A surface that mixes greasy side chains with acids and bases poses a chemical problem: a binder must cover the nonpolar parts without leaving buried charges unpaired. Here that surface spans strands, loops and helix on a bacterial BrnT family toxin, and the binder is a nanobody. Everything said about binding, structures and outcomes alike, comes from computed predictions rather than measurement.

Target: MEIEWDEIKRFANLRKHGYDLAEAGMVFETPYLIDLDLRRDYGEDRWIVLGYLKGDLIVLVYTDRGEKARIISLRKATLKERRIYEKRITYRL

Starting nanobody: QVQLVESGGGLVQAGGSLRLSCAASGSTLSLNSVGWYRQAPGKQRELVAAIILGGSTYYADSVKGRFTLSRDNAKNTVYLQMNSLKPEDTAVYYCNVLSFDDYWGQGTQVTVSS

Co-folded model of the target and the binder:
Amino acid sequence: MEIEWDEIKRFANLRKHGYDLAEAGMVFETPYLIDLDLRRDYGEDRWIVLGYLKGDLIVLVYTDRGEKARIISLRKATLKERRIYEKRITYRL
Amino acid sequence: QVQLVESGGGLVQAGGSLRLSCAASGSTLSLNSVGWYRQAPGKQRELVAAIILGGSTYYADSVKGRFTLSRDNAKNTVYLQMNSLKPEDTAVYYCNVLSFDDYWGQGTQVTVSS
């Protein structure tokens, strides 16, 4: 799967959360959880992904742009989100 | 929401093979990642294999080289080919989307005799 991003949002995400949107593809290389993000009507389908990036459990939001995933945000998972992940996936480093 | 039905389990001797099927009804699998899990008596359910968006696959170390995932989009079905089966592979096998929801079907029993 190919990814894309907005460069302004990339640097904003790095400053705010410490994660680089350009590295989001690594999240899809190990087991993750994914659902449609129904928290709001965004006017488009958004996907929320809970998975690993470089040993950190993170939350990734993206939208489908045909052959590419447009990465919207990338942040560290909360303790509650980690418990959801561990309940469903017995993945150990 | 995707409804998934597991099938293909059975009794097989050690060293044998089985192919499990995970058929979706009412929805397509093309937008979801699918994993195979197993649960042996007295143990926690574990993820053994998963198809990831973009076509990558994950395998637990205990099954690498022996189990192979495949997908048939025309039949809306994911297969788990299990070769070189061992008694420790004995478990109920479940397929599920890799979602946040925590619900499970009946599964399919795989029993490997020595």

Residues are numbered sequentially along each chain, not by an antibody scheme, and CDR1 to CDR3 are the nanobody's variable loops. Edits are always in the binder. Each mutant is built on and compared with the reference, the best design so far.

Problem. What follows from asparagine in place of Ser33 in CDR1, with proline in place of Asp101 and phenylalanine in place of Asp102 in CDR3?

Solution. The modelled interaction gets weaker, and the mutant cannot be placed reliably. In the reference, Ser33 hydrogen-bonds to target Tyr32, Asp101's backbone bonds to target Arg88, and Asp102 forms a salt bridge with target Lys87. Phenylalanine cannot pair charges, which may outweigh any relief from removing Asp101's charge near target Asp35.

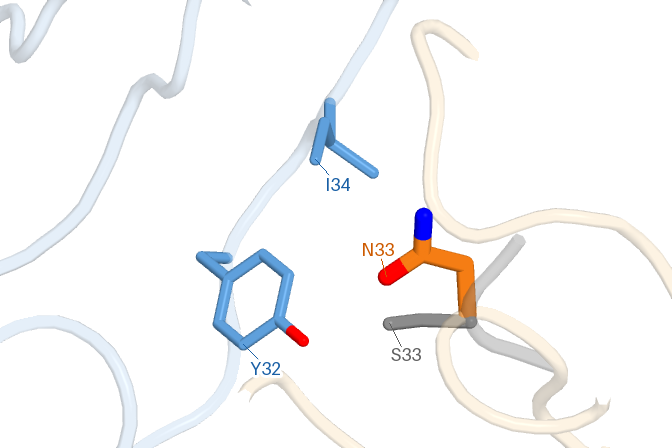
Asparagine in place of Ser33, laid onto the earlier pose near target Tyr32 and Ile34, with old side chains gray, new ones orange and the target's blue. Each close-up shows one of several predicted models, with close polar atoms joined by dashes; a bond that most other predictions lack is treated as absent in the text.

Problem. How does the binder fare with lysine in place of Leu31 and tyrosine in place of Asn32 in CDR1, plus threonine in place of Leu53 in CDR2?

Solution. It comes out far ahead in the prediction and becomes the reference. Positions 31 and 32 previously had no steady contact. Now Lys31 lies against target Trp47, hydrogen-bonds to Tyr62 and pairs with Asp64, while binder Tyr32 packs against target Ile34 and Trp47 and bonds to Asp35. Thr53 gives up Leu53's contact with target Met1 but bonds to target Tyr32. The pose shifts, costing Ser33 and Ile52 their contacts, yet matching both charge and aromatic surface probably more than compensates.

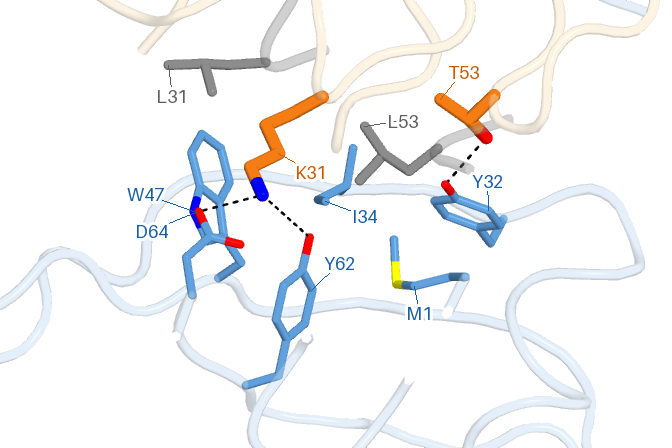
Threonine in place of Leu53 and lysine in place of Leu31, with target Tyr32, Trp47, Tyr62 and Asp64.

Problem. What happens in CDR3 with phenylalanine in place of Leu98, glycine in place of Phe100 and glutamate in place of Asp102?

Solution. The mutant is far inferior by the score, with no dependable pose. In the reference, Phe100 nestles among target Leu33, Ile34, Ile48 and Leu50, a nonpolar patch that glycine would leave uncovered. Leu98's backbone pairing with target Ile34 and Asp102's salt bridge, now with target Arg92, may also suffer.

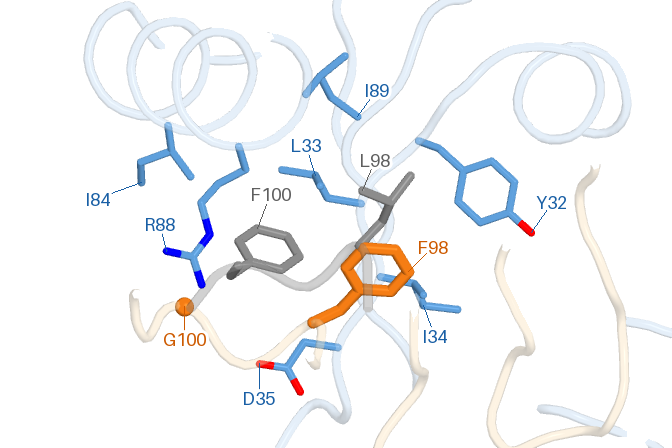
Glycine in place of Phe100 and phenylalanine in place of Leu98, with target Leu33, Ile34 and Arg88.

Problem. What comes of alanine in place of Tyr32, isoleucine in place of Thr53 and, in CDR3, tryptophan in place of Val97?

Solution. It underperforms badly in silico, and its placement is uncertain. Alanine lacks the ring that covers target Ile34 and Trp47, and isoleucine lacks a hydroxyl for target Tyr32. Tryptophan adds bulk where Val97's backbone bonds to target Arg92. Any of these could be responsible.

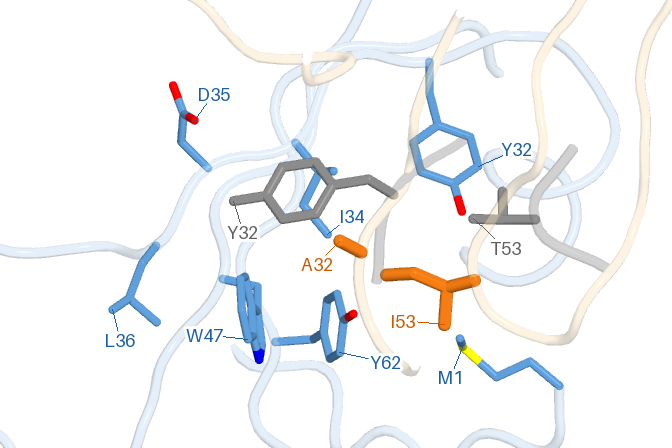
Isoleucine in place of Thr53 and alanine in place of Tyr32, with target Tyr32, Ile34 and Trp47.

Problem. How does CDR3 respond to tyrosine in place of Ser99, tyrosine in place of Phe100 and histidine in place of Tyr103?

Solution. The modelled interaction gets much weaker, and no trustworthy pose emerges. Ser99 only grazes the target, and Tyr103 has no steady contact. A ring at 99 might crowd the loop, while Tyr100 would bring a hydroxyl into the greasy patch around target Ile48 and Leu50.

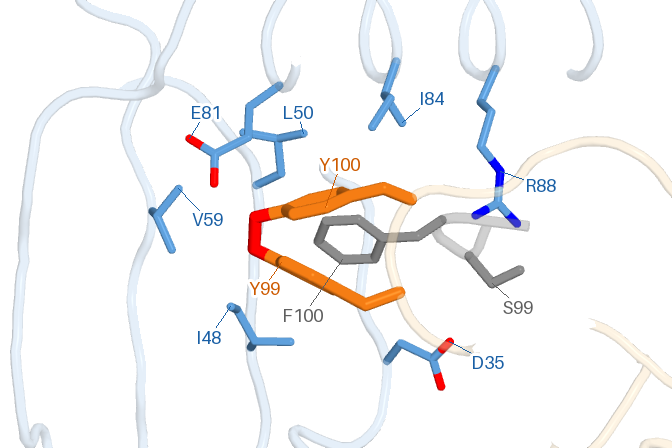
Tyrosines in place of Phe100 and Ser99, with target Asp35, Ile48, Leu50 and Arg88.

Problem. What results from proline in place of Thr28 in CDR1, asparagine in place of Leu98 and glycine in place of Ser99?

Solution. This mutant is far superior by the score and takes over as the reference. Pro28 rests on target Trp47, as threonine did. Asn98 keeps the backbone pairing with target Ile34 and trades leucine's packing on Ile89 and Arg92 for a hydrogen bond to the backbone of target Tyr32. Gly99's backbone bonds to target Arg88, Phe100 reaches target Ile84, and Asp102 pairs with target Lys87. Together the edits seem to seat CDR3 more snugly between strand and helix.

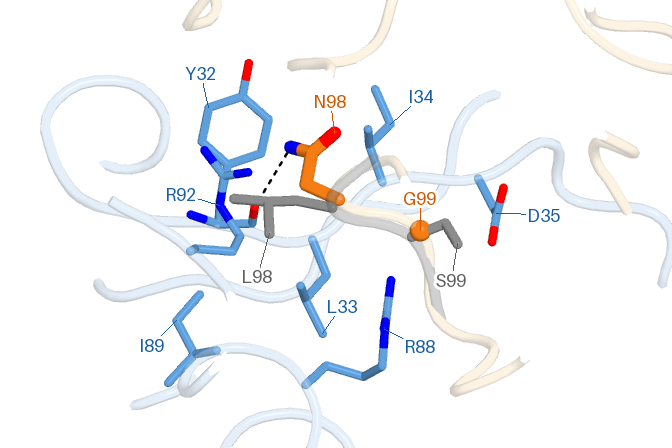
Asparagine in place of Leu98 and glycine in place of Ser99, with target Tyr32, Ile34 and Arg88.

Problem. What is the effect of glycine in place of Ser27 in CDR1 and valine in place of Ile52 in CDR2?

Solution. The prediction is essentially level, so the reference stays. Ser27 only brushes target Leu36 and Trp47, and Ile52 target Arg92 and Leu93. The smaller replacements touch even less, but there was apparently little to lose.

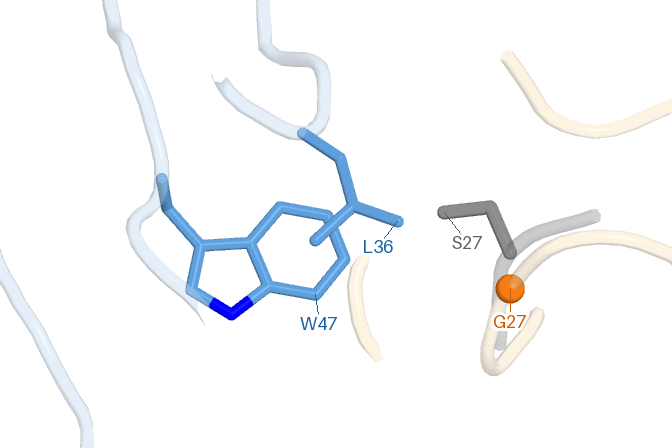
Glycine in place of Ser27, with target Leu36 and Trp47.

Problem. Where do histidine in place of Tyr32 and, in CDR3, glycine in place of Asn96 and glutamine in place of Asp101 leave the binder?

Solution. It comes out far behind in the prediction. His32 holds target Ile34 but loses tyrosine's contacts with Trp47 and Asp35. The hydrogen bonds to target Arg88 from binder positions 96, 97, 99 and 101 disappear. New bonds from Phe100's backbone and Tyr103 apparently cannot replace that network.

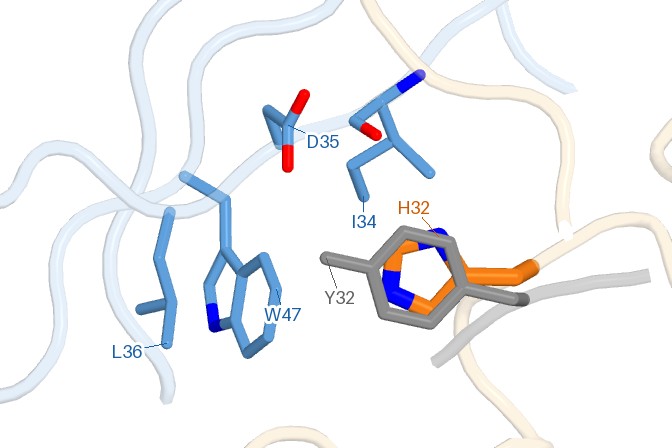
Histidine in place of Tyr32, with target Ile34, Asp35 and Trp47.

Problem. What do asparagine in place of Ser33 and asparagine in place of Gly99 do?

Solution. The modelled interaction gets stronger, and both edits enter the reference. Ser33 only skimmed target Arg92, whereas Asn33 packs against target Leu93. Asn99 keeps the backbone bond to target Arg88 and adds a side-chain bond, a natural role for an amide oxygen beside arginine. Binder Tyr32 stops packing on target Asp35. Asn33 also appeared in the first mutant, so its value probably depends on its company or the pose.

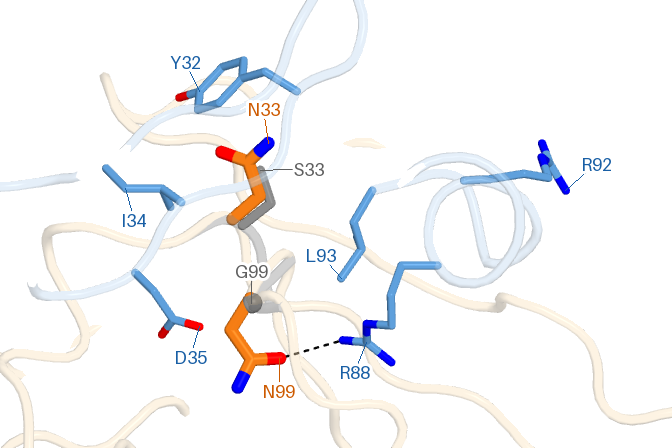
Asparagines in place of Gly99 and Ser33, with target Arg88, Arg92 and Leu93.

Problem. How do serine in place of Asn98, histidine in place of Asn99 and methionine in place of Phe100 compare?

Solution. The mutant underperforms by a wide margin in silico. Backbone bonds survive, but the side-chain bonds from 98 to target Tyr32's backbone and from 99 to target Arg88 are gone. Met100 covers much the same patch, minus target Ile34, though a flexible chain may fill it less well than a flat ring.

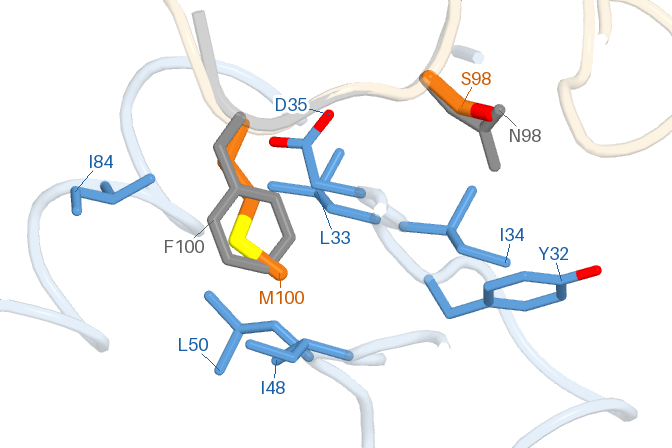
Methionine in place of Phe100 and serine in place of Asn98, with target Tyr32, Ile34, Ile48 and Leu50.

Problem. What about valine in place of Lys31, methionine in place of Val97 and tryptophan in place of Phe100?

Solution. By the score it is far inferior, and the prediction settles on no reliable pose. Valine cannot reproduce Lys31's bonds to target Tyr62 and Asp64, and tryptophan may be too large for phenylalanine's niche. Val97 bonds to target Arg88 through its backbone, so methionine's effect is unclear.

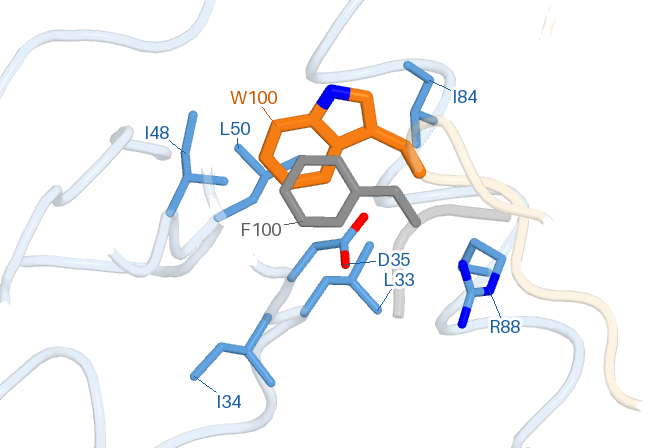
Tryptophan in place of Phe100, with target Leu33, Ile48, Leu50 and Ile84.

Problem. What follows from phenylalanine in place of Asn98, glycine in place of Asn99 and leucine in place of Phe100?

Solution. The modelled interaction gets far weaker. Phe98 leans on target Arg92 and abandons the bonds to target Tyr32 and Ile34. Gly99 no longer bonds to target Arg88, and Leu100 misses target Leu33, Ile34 and Ile84. Despite new contacts elsewhere, framework Tyr37 also loses target Tyr91. Glycine served in an earlier reference, so the other edits are likelier causes.

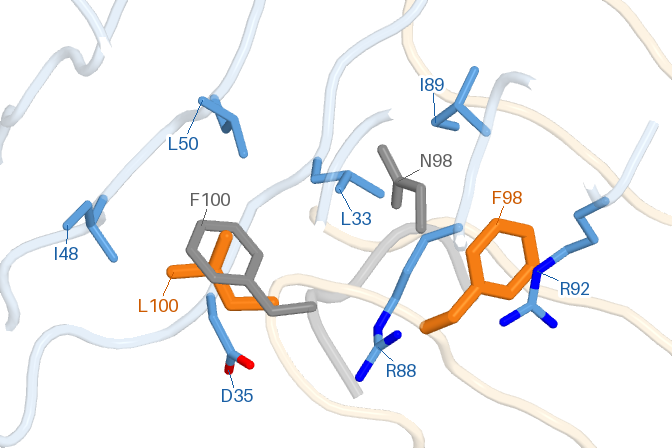
Leucine in place of Phe100 and phenylalanine in place of Asn98, with target Ile48, Leu50 and Arg92.

Problem. How does a mutant fare with lysine in place of Pro28, valine in place of Asn33 and, in CDR2, arginine in place of Tyr58?

Solution. It comes out behind in the prediction. Lys28 only grazes target Trp47, where proline packed, and position 58 remains marginal. Positions 33, 37 and 98 all stop packing on target Leu93, although binder Leu47 picks it up. The rim of the interface seems to loosen.

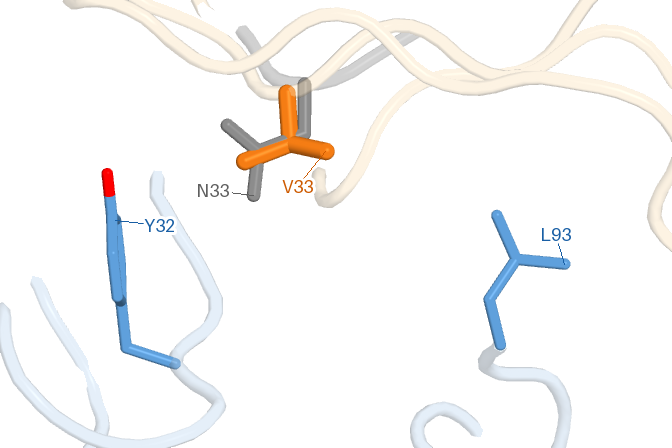
Valine in place of Asn33, with target Tyr32 and Leu93.

Problem. What happens with phenylalanine in place of Asn98 and glutamate in place of Asp102?

Solution. In silico, the mutant underperforms heavily. Phe98 packs on target Arg88 and Arg92 but again forfeits the bonds to target Tyr32 and Ile34. Glu102 pairs with target Arg92 instead of Lys87 and Arg88, and binder Tyr32 leaves target Trp47. Keeping the charge apparently does not suffice, though neither edit is tested alone.

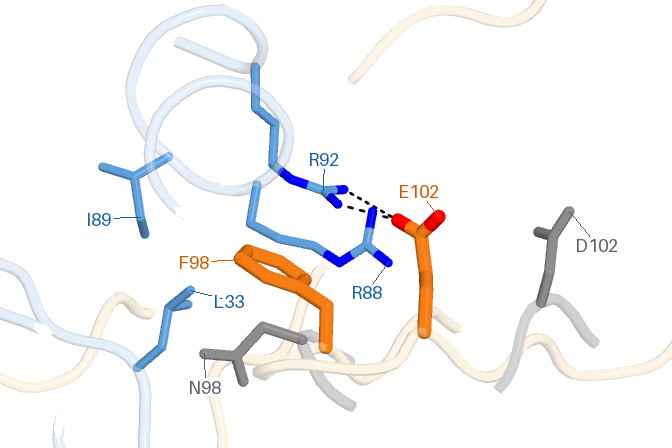
Phenylalanine in place of Asn98 and glutamate in place of Asp102, with the old binder laid onto the new pose near target Arg88 and Arg92.

Problem. What comes of phenylalanine in place of Tyr32 and leucine in place of Gly35 in CDR1, with glutamine in place of Thr53?

Solution. The result is inferior by the score. Phe32 keeps target Ile34 but loses Trp47. Leu35 gains packing on target Tyr91, and Gln53 bonds to target Tyr32, which Thr53 by now hardly touches. However, binder Asn33 and Tyr37 lose target Leu93, perhaps displaced by leucine's bulk.

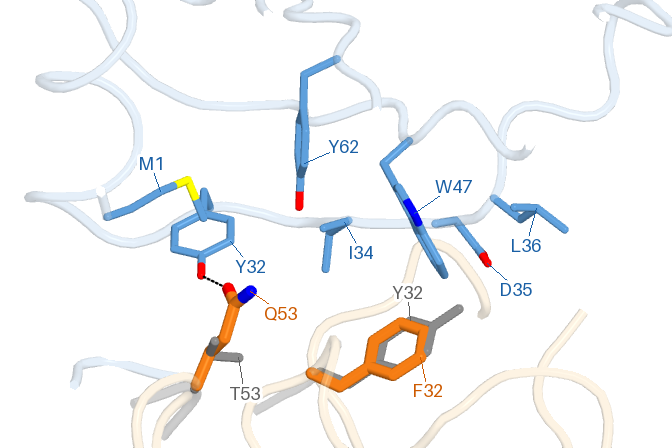
Phenylalanine in place of Tyr32 and glutamine in place of Thr53, with target Tyr32, Ile34 and Trp47.

Problem. What is the effect of glycine in place of Ala50 in CDR2, leucine in place of Phe100 and valine in place of Asp102?

Solution. The modelled interaction gets much weaker. The pose shifts, Leu100 misses target Ile34, Ile48 and Ile84, and uncharged Val102 loses the salt bridges to target Lys87 and Arg88. Ala50 scarcely met target Leu93, so the CDR3 edits probably matter more.

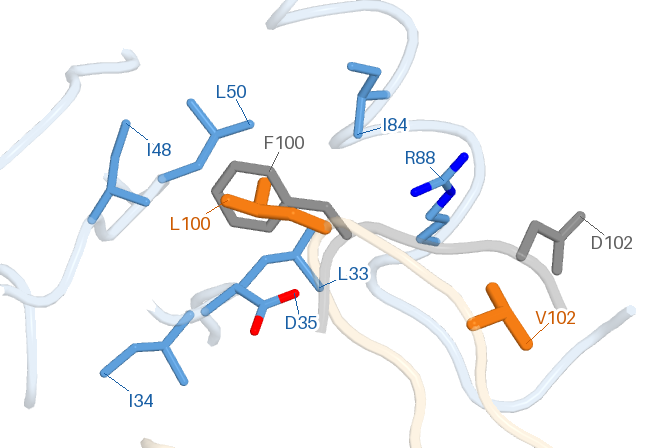
Leucine in place of Phe100 and valine in place of Asp102, with target Leu33, Leu50 and Arg88.

Problem. How do glutamine in place of Tyr58, alanine in place of Asn98 and leucine in place of Phe100 perform?

Solution. The mutant comes out well behind in the prediction. Gln58 stays peripheral. Ala98 keeps the backbone pairing with target Ile34 but cannot bond to target Tyr32, and Leu100 retains only target Leu33 and Ile84. Framework contacts with target Tyr91 weaken too, suggesting that a looser CDR3 unsettles the wider interface.

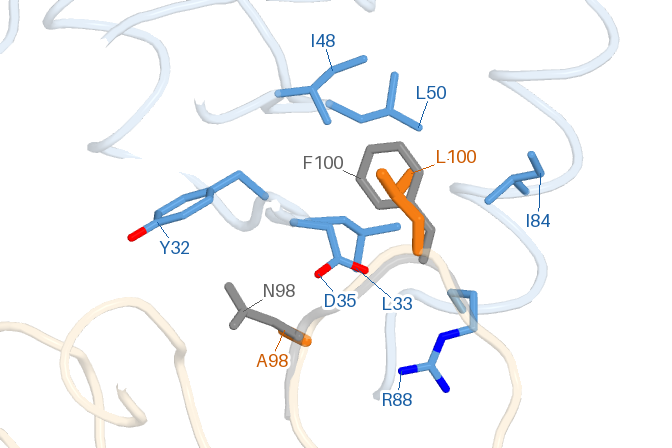
Leucine in place of Phe100 and alanine in place of Asn98, with target Tyr32, Leu33 and Ile84.

The best design overall is the ninth mutant, which carries Pro28, Lys31, Tyr32, Asn33, Thr53, Asn98 and Asn99. It is far superior to the start by the score, and its interface is predicted with confidence.

Final nanobody: QVQLVESGGGLVQAGGSLRLSCAASGSPLSKYNVGWYRQAPGKQRELVAAIITGGSTYYADSVKGRFTLSRDNAKNTVYLQMNSLKPEDTAVYYCNVNNFDDYWGQGTQVTVSS

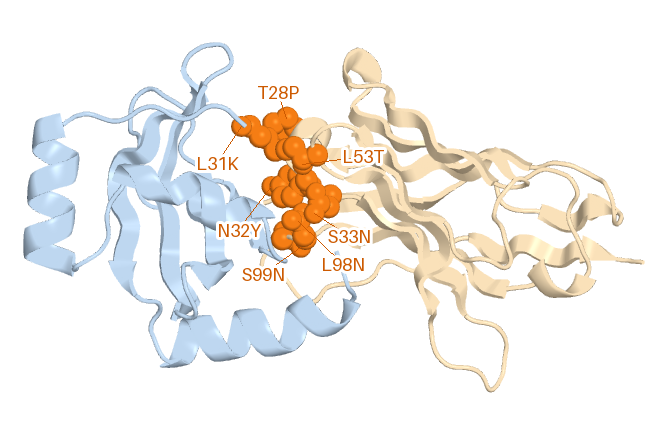
The final complex, target pale blue and binder pale orange, with side chains that differ from the start as orange spheres.

Because edits came in groups, preferences at single positions are inferences. In CDR3, the predictions favor phenylalanine at 100, against target Leu33, Ile34, Ile48, Leu50 and Ile84. Around it they favor small polar side chains: Asn98 for the target's backbone, Asn96 and Asn99 for target Arg88, and Asp102 for target Lys87 and Arg88. In CDR1, they favor a long positive side chain at 31 for target Asp64, with tyrosine at 32 and a compact proline at 28 against target Trp47. At the rim, Asn33 and framework Tyr37 cover target Leu93, while Tyr37 and Trp104 meet target Tyr91.

The predictions disfavor replacing Phe100 with anything tried, putting a ring at 98, changing Lys31 or Tyr32, and removing or lengthening the acid at 102. Even edits that add contacts tend to fall behind when they disturb this combination of nonpolar packing and polar pairing.